Scientist: The target is a lipocalin-like domain-containing protein from unclassified Bacteroidales.

Target sequence: MKGHIFLLYVLSVILLSCDDAKKDELEGKWQLIEVTAANGIVYPVDTVWYNFQNTLFMYQLYETDTSTYRRCYGFKARDSKNRLLLELNSYPVKPYYIEDFLPYTDWTSARRIFTIALCTRKELILDSEGKQYRFRKY

Starting minibinder: MSAAAEALFGMDVDKPASDEEKATRKIFHIYLVAVMLEHKGDEEKAEKAKKELKELVKEFIAKGYKGEGYEEAFKEVFEYVKNN

The two are predicted to dock like this:
Amino acid sequence: MKGHIFLLYVLSVILLSCDDAKKDELEGKWQLIEVTAANGIVYPVDTVWYNFQNTLFMYQLYETDTSTYRRCYGFKARDSKNRLLLELNSYPVKPYYIEDFLPYTDWTSARRIFTIALCTRKELILDSEGKQYRFRKY
Amino acid sequence: MSAAAEALFGMDVDKPASDEEKATRKIFHIYLVAVMLEHKGDEEKAEKAKKELKELVKEFIAKGYKGEGYEEAFKEVFEYVKNN
Repeated sequence: MKGHIFLLYVLSVILLSCDDAKKDELEGKWQLIEVTAANGIVYPVDTVWYNFQNTLFMYQLYETDTSTYRRCYGFKARDSKNRLLLELNSYPVKPYYIEDFLPYTDWTSARRIFTIALCTRKELILDSEGKQYRFRKY
Repeated sequence: MSAAAEALFGMDVDKPASDEEKATRKIFHIYLVAVMLEHKGDEEKAEKAKKELKELVKEFIAKGYKGEGYEEAFKEVFEYVKNN
């Protein structure tokens, strides 16, 4: 093995050790607290949560007409530092199909692309389709 | 309602985890990936996830891990592995 490759391998091990304790700040549960519409009007929200667990995503909402919580699971991928791809899938064990869930959301399809405008330990801001979504860590 | 999904999404991502807890999280994660890919109809990726799940479960048992506190979720996963 060439000396350059060995040196790069050693540097990779050192960098991995430095990053082992680092947490992705996106991970965990986020409560939606407001949505700024494309026309600039700000709507307070308290019935929606986005949950991130590695490559899995869960959309949770409180449906006021039935006084029930609904959950839909799906996939999460990061395409780049600031680009977040979310997909809703059917609930894995019971009949929460996507076509039954989507009408309770403001999503127009099961897939949605967001730009991460801000992600700190306490605040998340996502931009998508001319709207801005502000979350607090829950 | 999935006990494995509730367990995974109920875990505190900020809490330090033992080797058993890390293995538990991985199992529930891969289980949910397998189930959701099957439901989506992605048979090739679902089969890859199932194979990984079976190896993770085999290693979990071989290490003597008991899954304390997650019994219902593990029952769900073990039933899935047995039937698939």

Colleague: Every structure and outcome here is a computed prediction, not a laboratory measurement.

Scientist: Binder Ala5 rests against target Tyr73, and binder Asp14 pairs with target Lys23. Would the A5E, D14E variant be a stronger or weaker candidate?

Colleague: Much weaker, the prediction says. Neither glutamate finds a steady partner, the binder shifts, and its Phe9 loses target Leu56 and Phe57. A charge may sit poorly against Tyr73, though either mutation could be responsible.

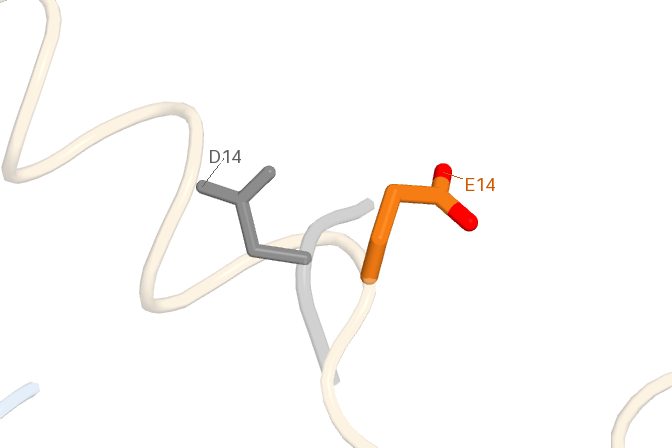
D14E, with no target residue near enough to draw; close-ups show old side chains gray, new ones orange and target residues blue. In every panel, a dashed line is a polar contact in that particular model; the text follows the consensus of the predictions, so the two can differ.

Scientist: Binder Val13 touches target Glu27 and Gly28, and Leu32 touches target Leu56. Does binding get better or worse with V13F and L32E?

Colleague: Far worse, as modelled. Phe13 moves to target Gln53, and Glu32 hydrogen-bonds to target Tyr73 and Tyr91, but binder Val33 and Met36 lose Leu56. Polar bonds may not repay disturbed hydrophobic packing.

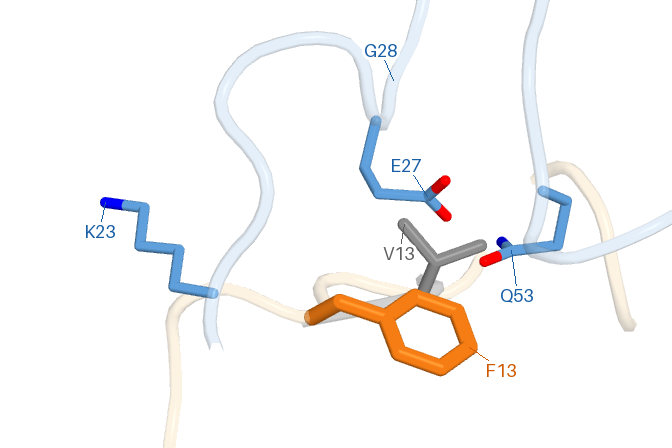
V13F with target Lys23, Glu27, Gly28 and Gln53.

Scientist: Binder Phe9 lies against target Asn51, Gln53, Leu56, Phe57, Met58 and Tyr73. Met36 contacts target Leu56, Tyr73, Gly74, Phe75 and Pro92, with a backbone hydrogen bond to Asn89. Are F9V and M36F tolerated?

Colleague: No, predicted affinity drops sharply, and no reliable pose emerges. Valine may underfill one site, or a rigid ring may crowd the other.

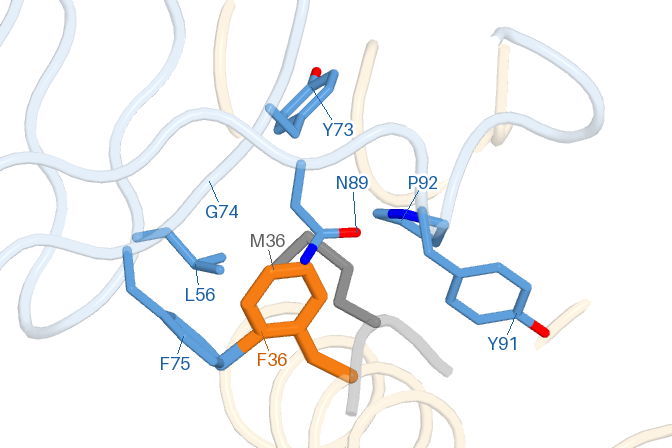
M36F amid target Leu56, Tyr73, Phe75 and Pro92.

Scientist: Binder Ser2 grazes target Tyr91 and Val93. Does S2V, with M36K at that methionine site, beat the parent sequence?

Colleague: No, it is predicted to be far weaker, with no dependable placement. I suspect the cost of burying lysine's charge among hydrophobic residues, though S2V isn't ruled out.

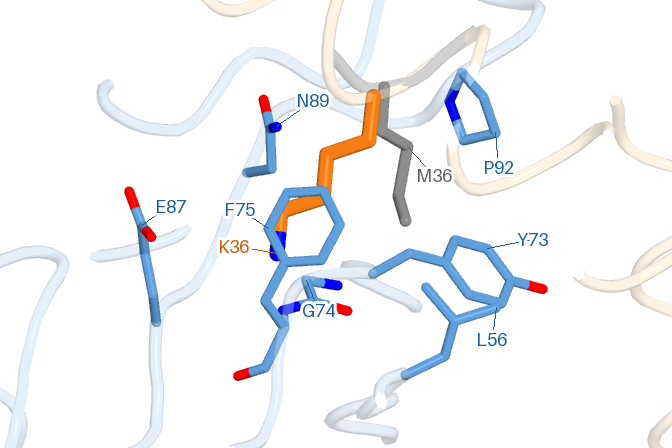
M36K overlaid on the earlier pose, near target Leu56, Tyr73 and Phe75.

Scientist: Binder Val35 brushes target Pro92, and Glu76 has no steady contact. True or false: V35Q with E76R changes binding very little.

Colleague: False; predicted binding deteriorates greatly. Neither new residue engages, the pose moves, and binder Val13 loses target Gly28. The contacts don't explain so large a loss.

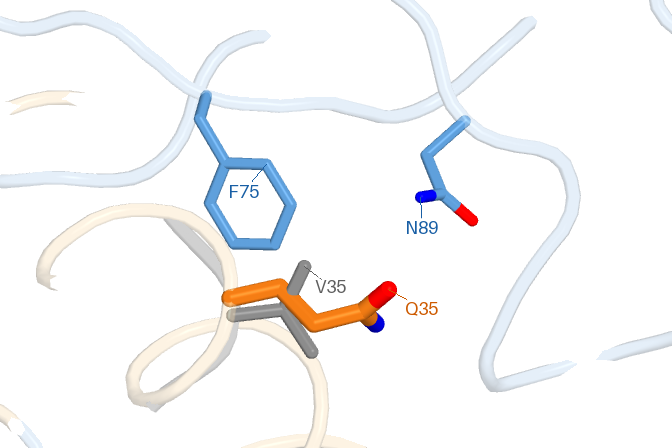
V35Q near target Phe75 and Asn89.

Scientist: Binder Leu8 leans on target Gln53 and makes a backbone hydrogen bond to it. Stronger or weaker with L8K, plus E76F away from the interface?

Colleague: Much weaker, it seems, as the model cannot settle on a pose. Lysine may pack less well than leucine, or losing Glu76 may matter indirectly, since both variants replacing it fare badly.

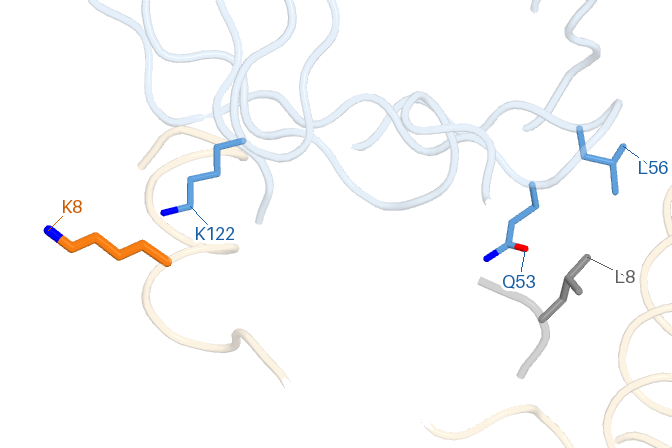
L8K overlaid on the earlier pose, near target Gln53, Leu56 and Lys122.

Scientist: F9Y alters the binder's extensively packed phenylalanine, and V35M the valine skimming target Pro92. Better or worse?

Colleague: Far worse, by prediction. Tyr9 hydrogen-bonds to target Phe57's backbone but loses Leu56, and Met35 makes no lasting contact. The hydroxyl may displace the ring, although both variants replacing Val35 also do poorly.

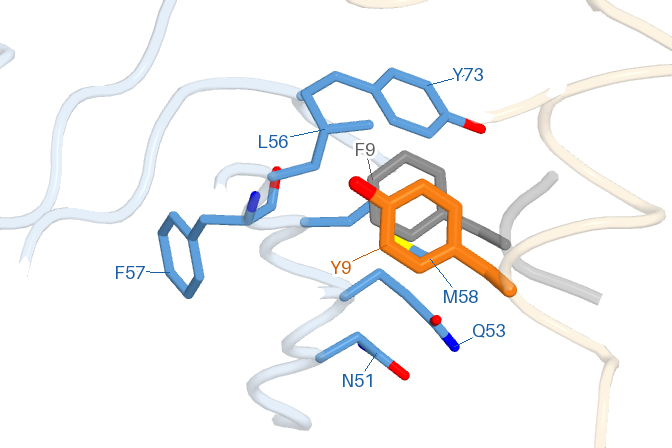
F9Y among target Asn51, Gln53, Leu56, Phe57, Met58 and Tyr73.

Scientist: Binder Ala5 meets target Tyr73, and Leu32 meets target Leu56. Is affinity preserved with A5G and L32Y?

Colleague: No, the expected loss is large. Gly5 hardly reaches Tyr73. Tyr32 adds target Tyr73 and Tyr91, but binder Met36 loses Leu56, as it does with Glu32. Glycine may loosen the helix, or tyrosine may crowd the methionine.

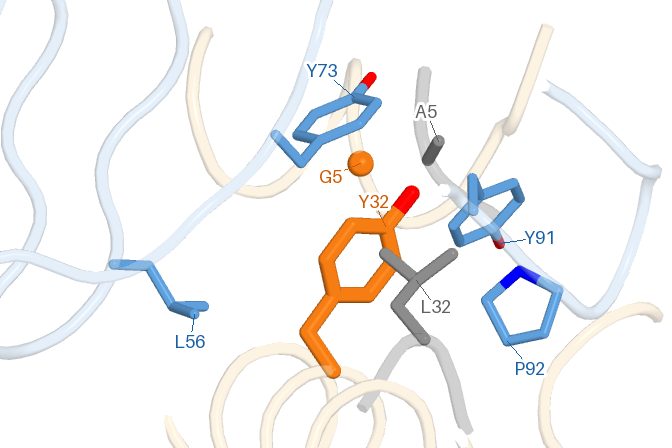
L32Y and A5G with target Leu56, Tyr73, Tyr91 and Pro92.

Scientist: Binder Met1 just reaches target Val93, and Val13 sits on target Glu27 and Gly28. Is the M1Q, V13P variant stronger than the parent sequence?

Colleague: Yes, it is predicted to be stronger and becomes the parent sequence. Both positions keep their contacts, while binder Met11 gains a backbone hydrogen bond to target Gln53 and Met36 settles against Asn89. Proline might steady the loop, but its contribution isn't isolated.

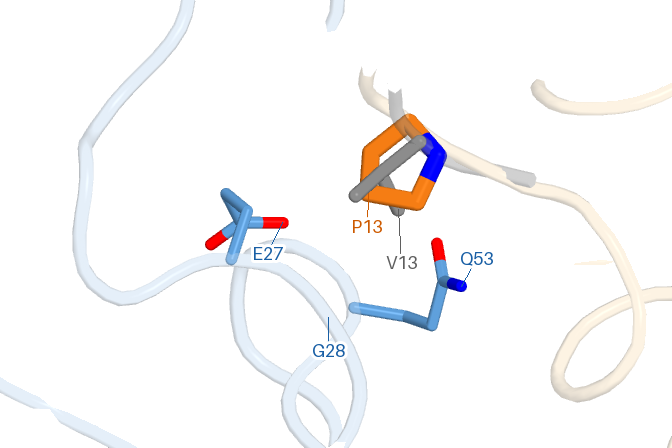
V13P beside target Glu27, Gly28 and Gln53.

Scientist: Binder Glu38 has no steady partner, and His39 now touches target Tyr91. True or false: E38G with H39D makes little difference.

Colleague: False; modelled binding weakens. Asp39 only skims target Ser90 and Tyr91, and binder Met36 loses Asn89. Aspartate may be too short, and glycine may destabilize the helix.

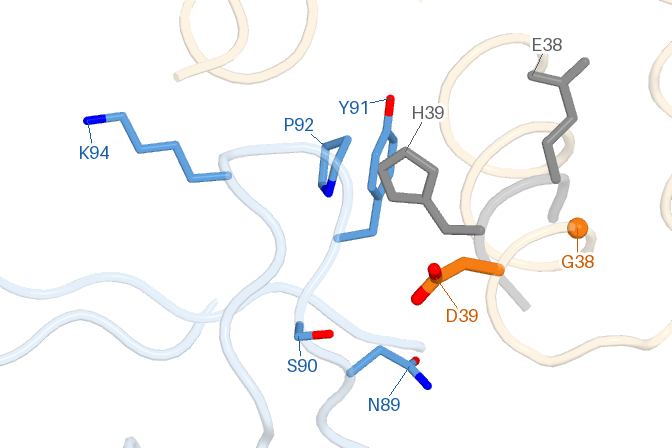
H39D and E38G near target Asn89, Ser90, Tyr91 and Pro92.

Scientist: Neither Gly10 nor Ile30 of the binder holds a target contact. Would G10S with I30E be stronger or weaker?

Colleague: Stronger, according to the model, so both join the parent sequence. The pose shifts, yet neither new residue steadily touches the target, leaving the gain unexplained by contacts.

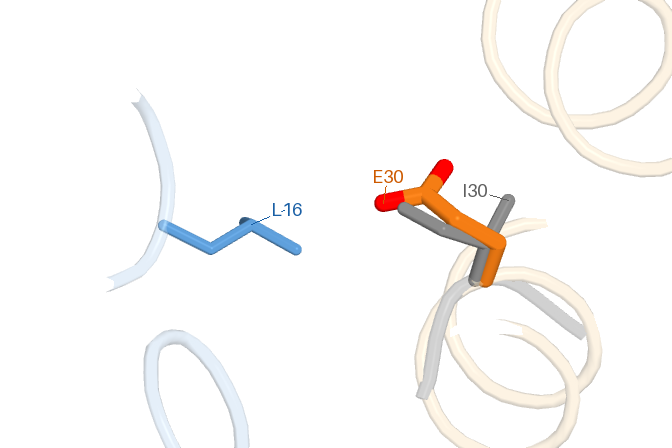
I30E with target Leu16.

Scientist: Binder Leu37 rests on target Phe75, while binder Phe74 makes no lasting contact. Better or worse with L37Y and F74Y?

Colleague: Most likely neither, on the prediction, so the parent sequence stays. Tyr37 keeps Phe75, suggesting room for a ring there. Binder Met36 loses its bond to target Asn89 without evident cost.

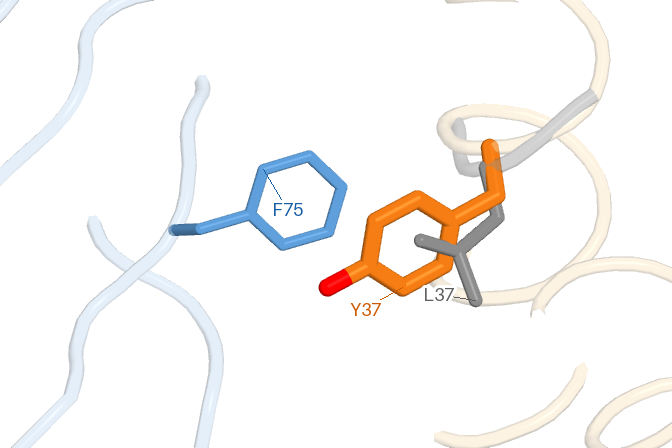
L37Y against target Phe75.

Scientist: M36L changes the methionine nestled among target Leu56, Tyr73 and Phe75. L56I changes the binder's own Leu56, which lacks a steady contact. Are they tolerated?

Colleague: Yes, with predicted affinity about unchanged, though neither is kept. Leu36 contacts target Tyr73, Phe75 and Asn89, while binder Leu32 and His39 pick up Pro92. An aliphatic side chain seems to suffice when its neighbors adjust.

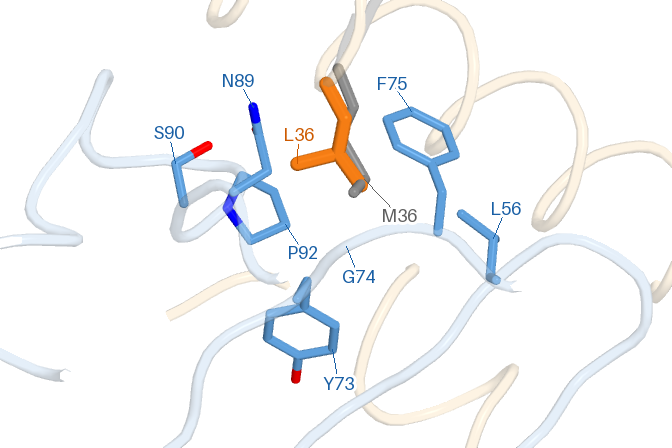
M36L with target Leu56, Tyr73, Phe75, Asn89 and Pro92.

Scientist: Binder Gln1 grazes target Val93 and Lys94, and Ala5 still touches Tyr73. Does Q1T with A5W outdo the parent sequence?

Colleague: No, it is computed to be weaker. Thr1 hydrogen-bonds to Lys94, and Trp5 spans target Leu56, Tyr73 and Tyr91, but binder Met36 loses Leu56 and its Asn89 bond. The bulky ring may compete with existing packing.

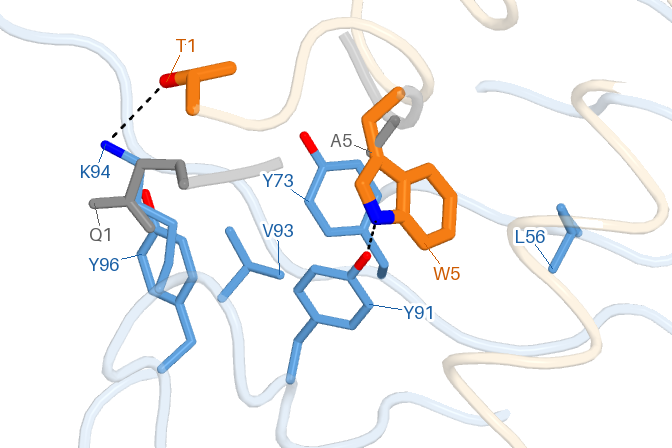
A5W and Q1T near target Leu56, Tyr73, Tyr91 and Lys94.

Scientist: Binder Arg25 forms a salt bridge with target Glu27 and a hydrogen bond with Gln53. True or false: R25V, with A5S beside target Tyr73, changes little.

Colleague: False; predicted binding falls steeply. Ser5 keeps Tyr73 and adds a hydrogen bond, but Val25 reaches nothing. Losing arginine's long polar reach is plausible as a cause, though every variant replacing Ala5 also suffers.

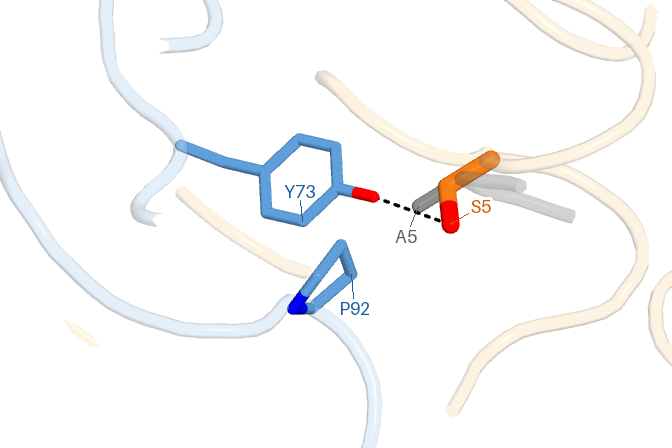
A5S with target Tyr73 and Pro92.

Scientist: Binder Pro13 touches target Glu27 and Gly28, and Glu52 has no steady partner. Stronger or weaker with P13V and E52K?

Colleague: Neither; the prediction is about equivalent, and the parent sequence stands. Val13 keeps those contacts, though binder Met11 and Arg25 lose their bonds to Gln53, and Arg25 its salt bridge. So neither proline nor those bonds look indispensable.

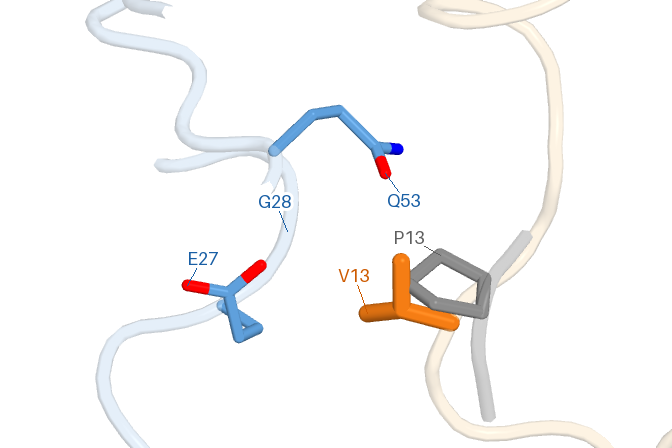
P13V beside target Glu27, Gly28 and Gln53.

Scientist: Which design is best overall?

Colleague: The one carrying M1Q, G10S, V13P and I30E, with a confidently modelled interface and far better predicted binding than the start: QSAAAEALFSMDPDKPASDEEKATRKIFHEYLVAVMLEHKGDEEKAEKAKKELKELVKEFIAKGYKGEGYEEAFKEVFEYVKNN

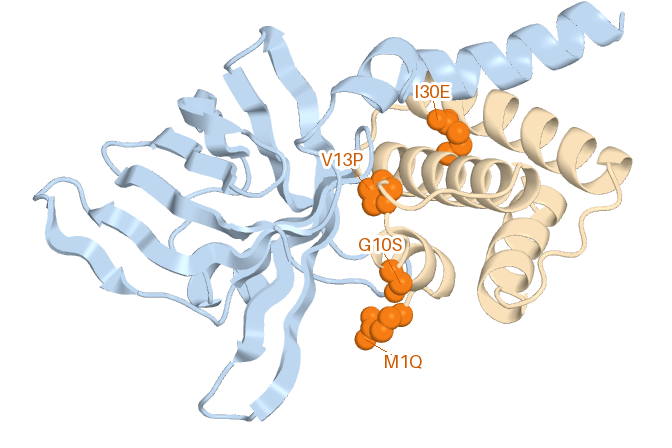
The final complex, target pale blue and binder pale orange, with side chains differing from the start as orange spheres.

Scientist: What does this target want from a binder?

Colleague: The predictions favor hydrophobic packing on the strand surface around target Leu56, Tyr73 and Phe75. On the binder, that means phenylalanine at 9, methionine or leucine at 36, a small alanine at 5, aliphatic residues at 8, 32 and 33, and leucine or tyrosine at 37.

Around that core, they favor proline or valine at 13 against target Glu27 and Gly28, and polar partners: binder Arg25 for Glu27 and Gln53, His29 for Thr55, His39 for Ser90, and Lys40 for Glu87.

They disfavor charges in the core and larger residues at 5 or 32, whose added contacts come with Met36 leaving target Leu56. Because every variant pairs mutations, these preferences remain inferences.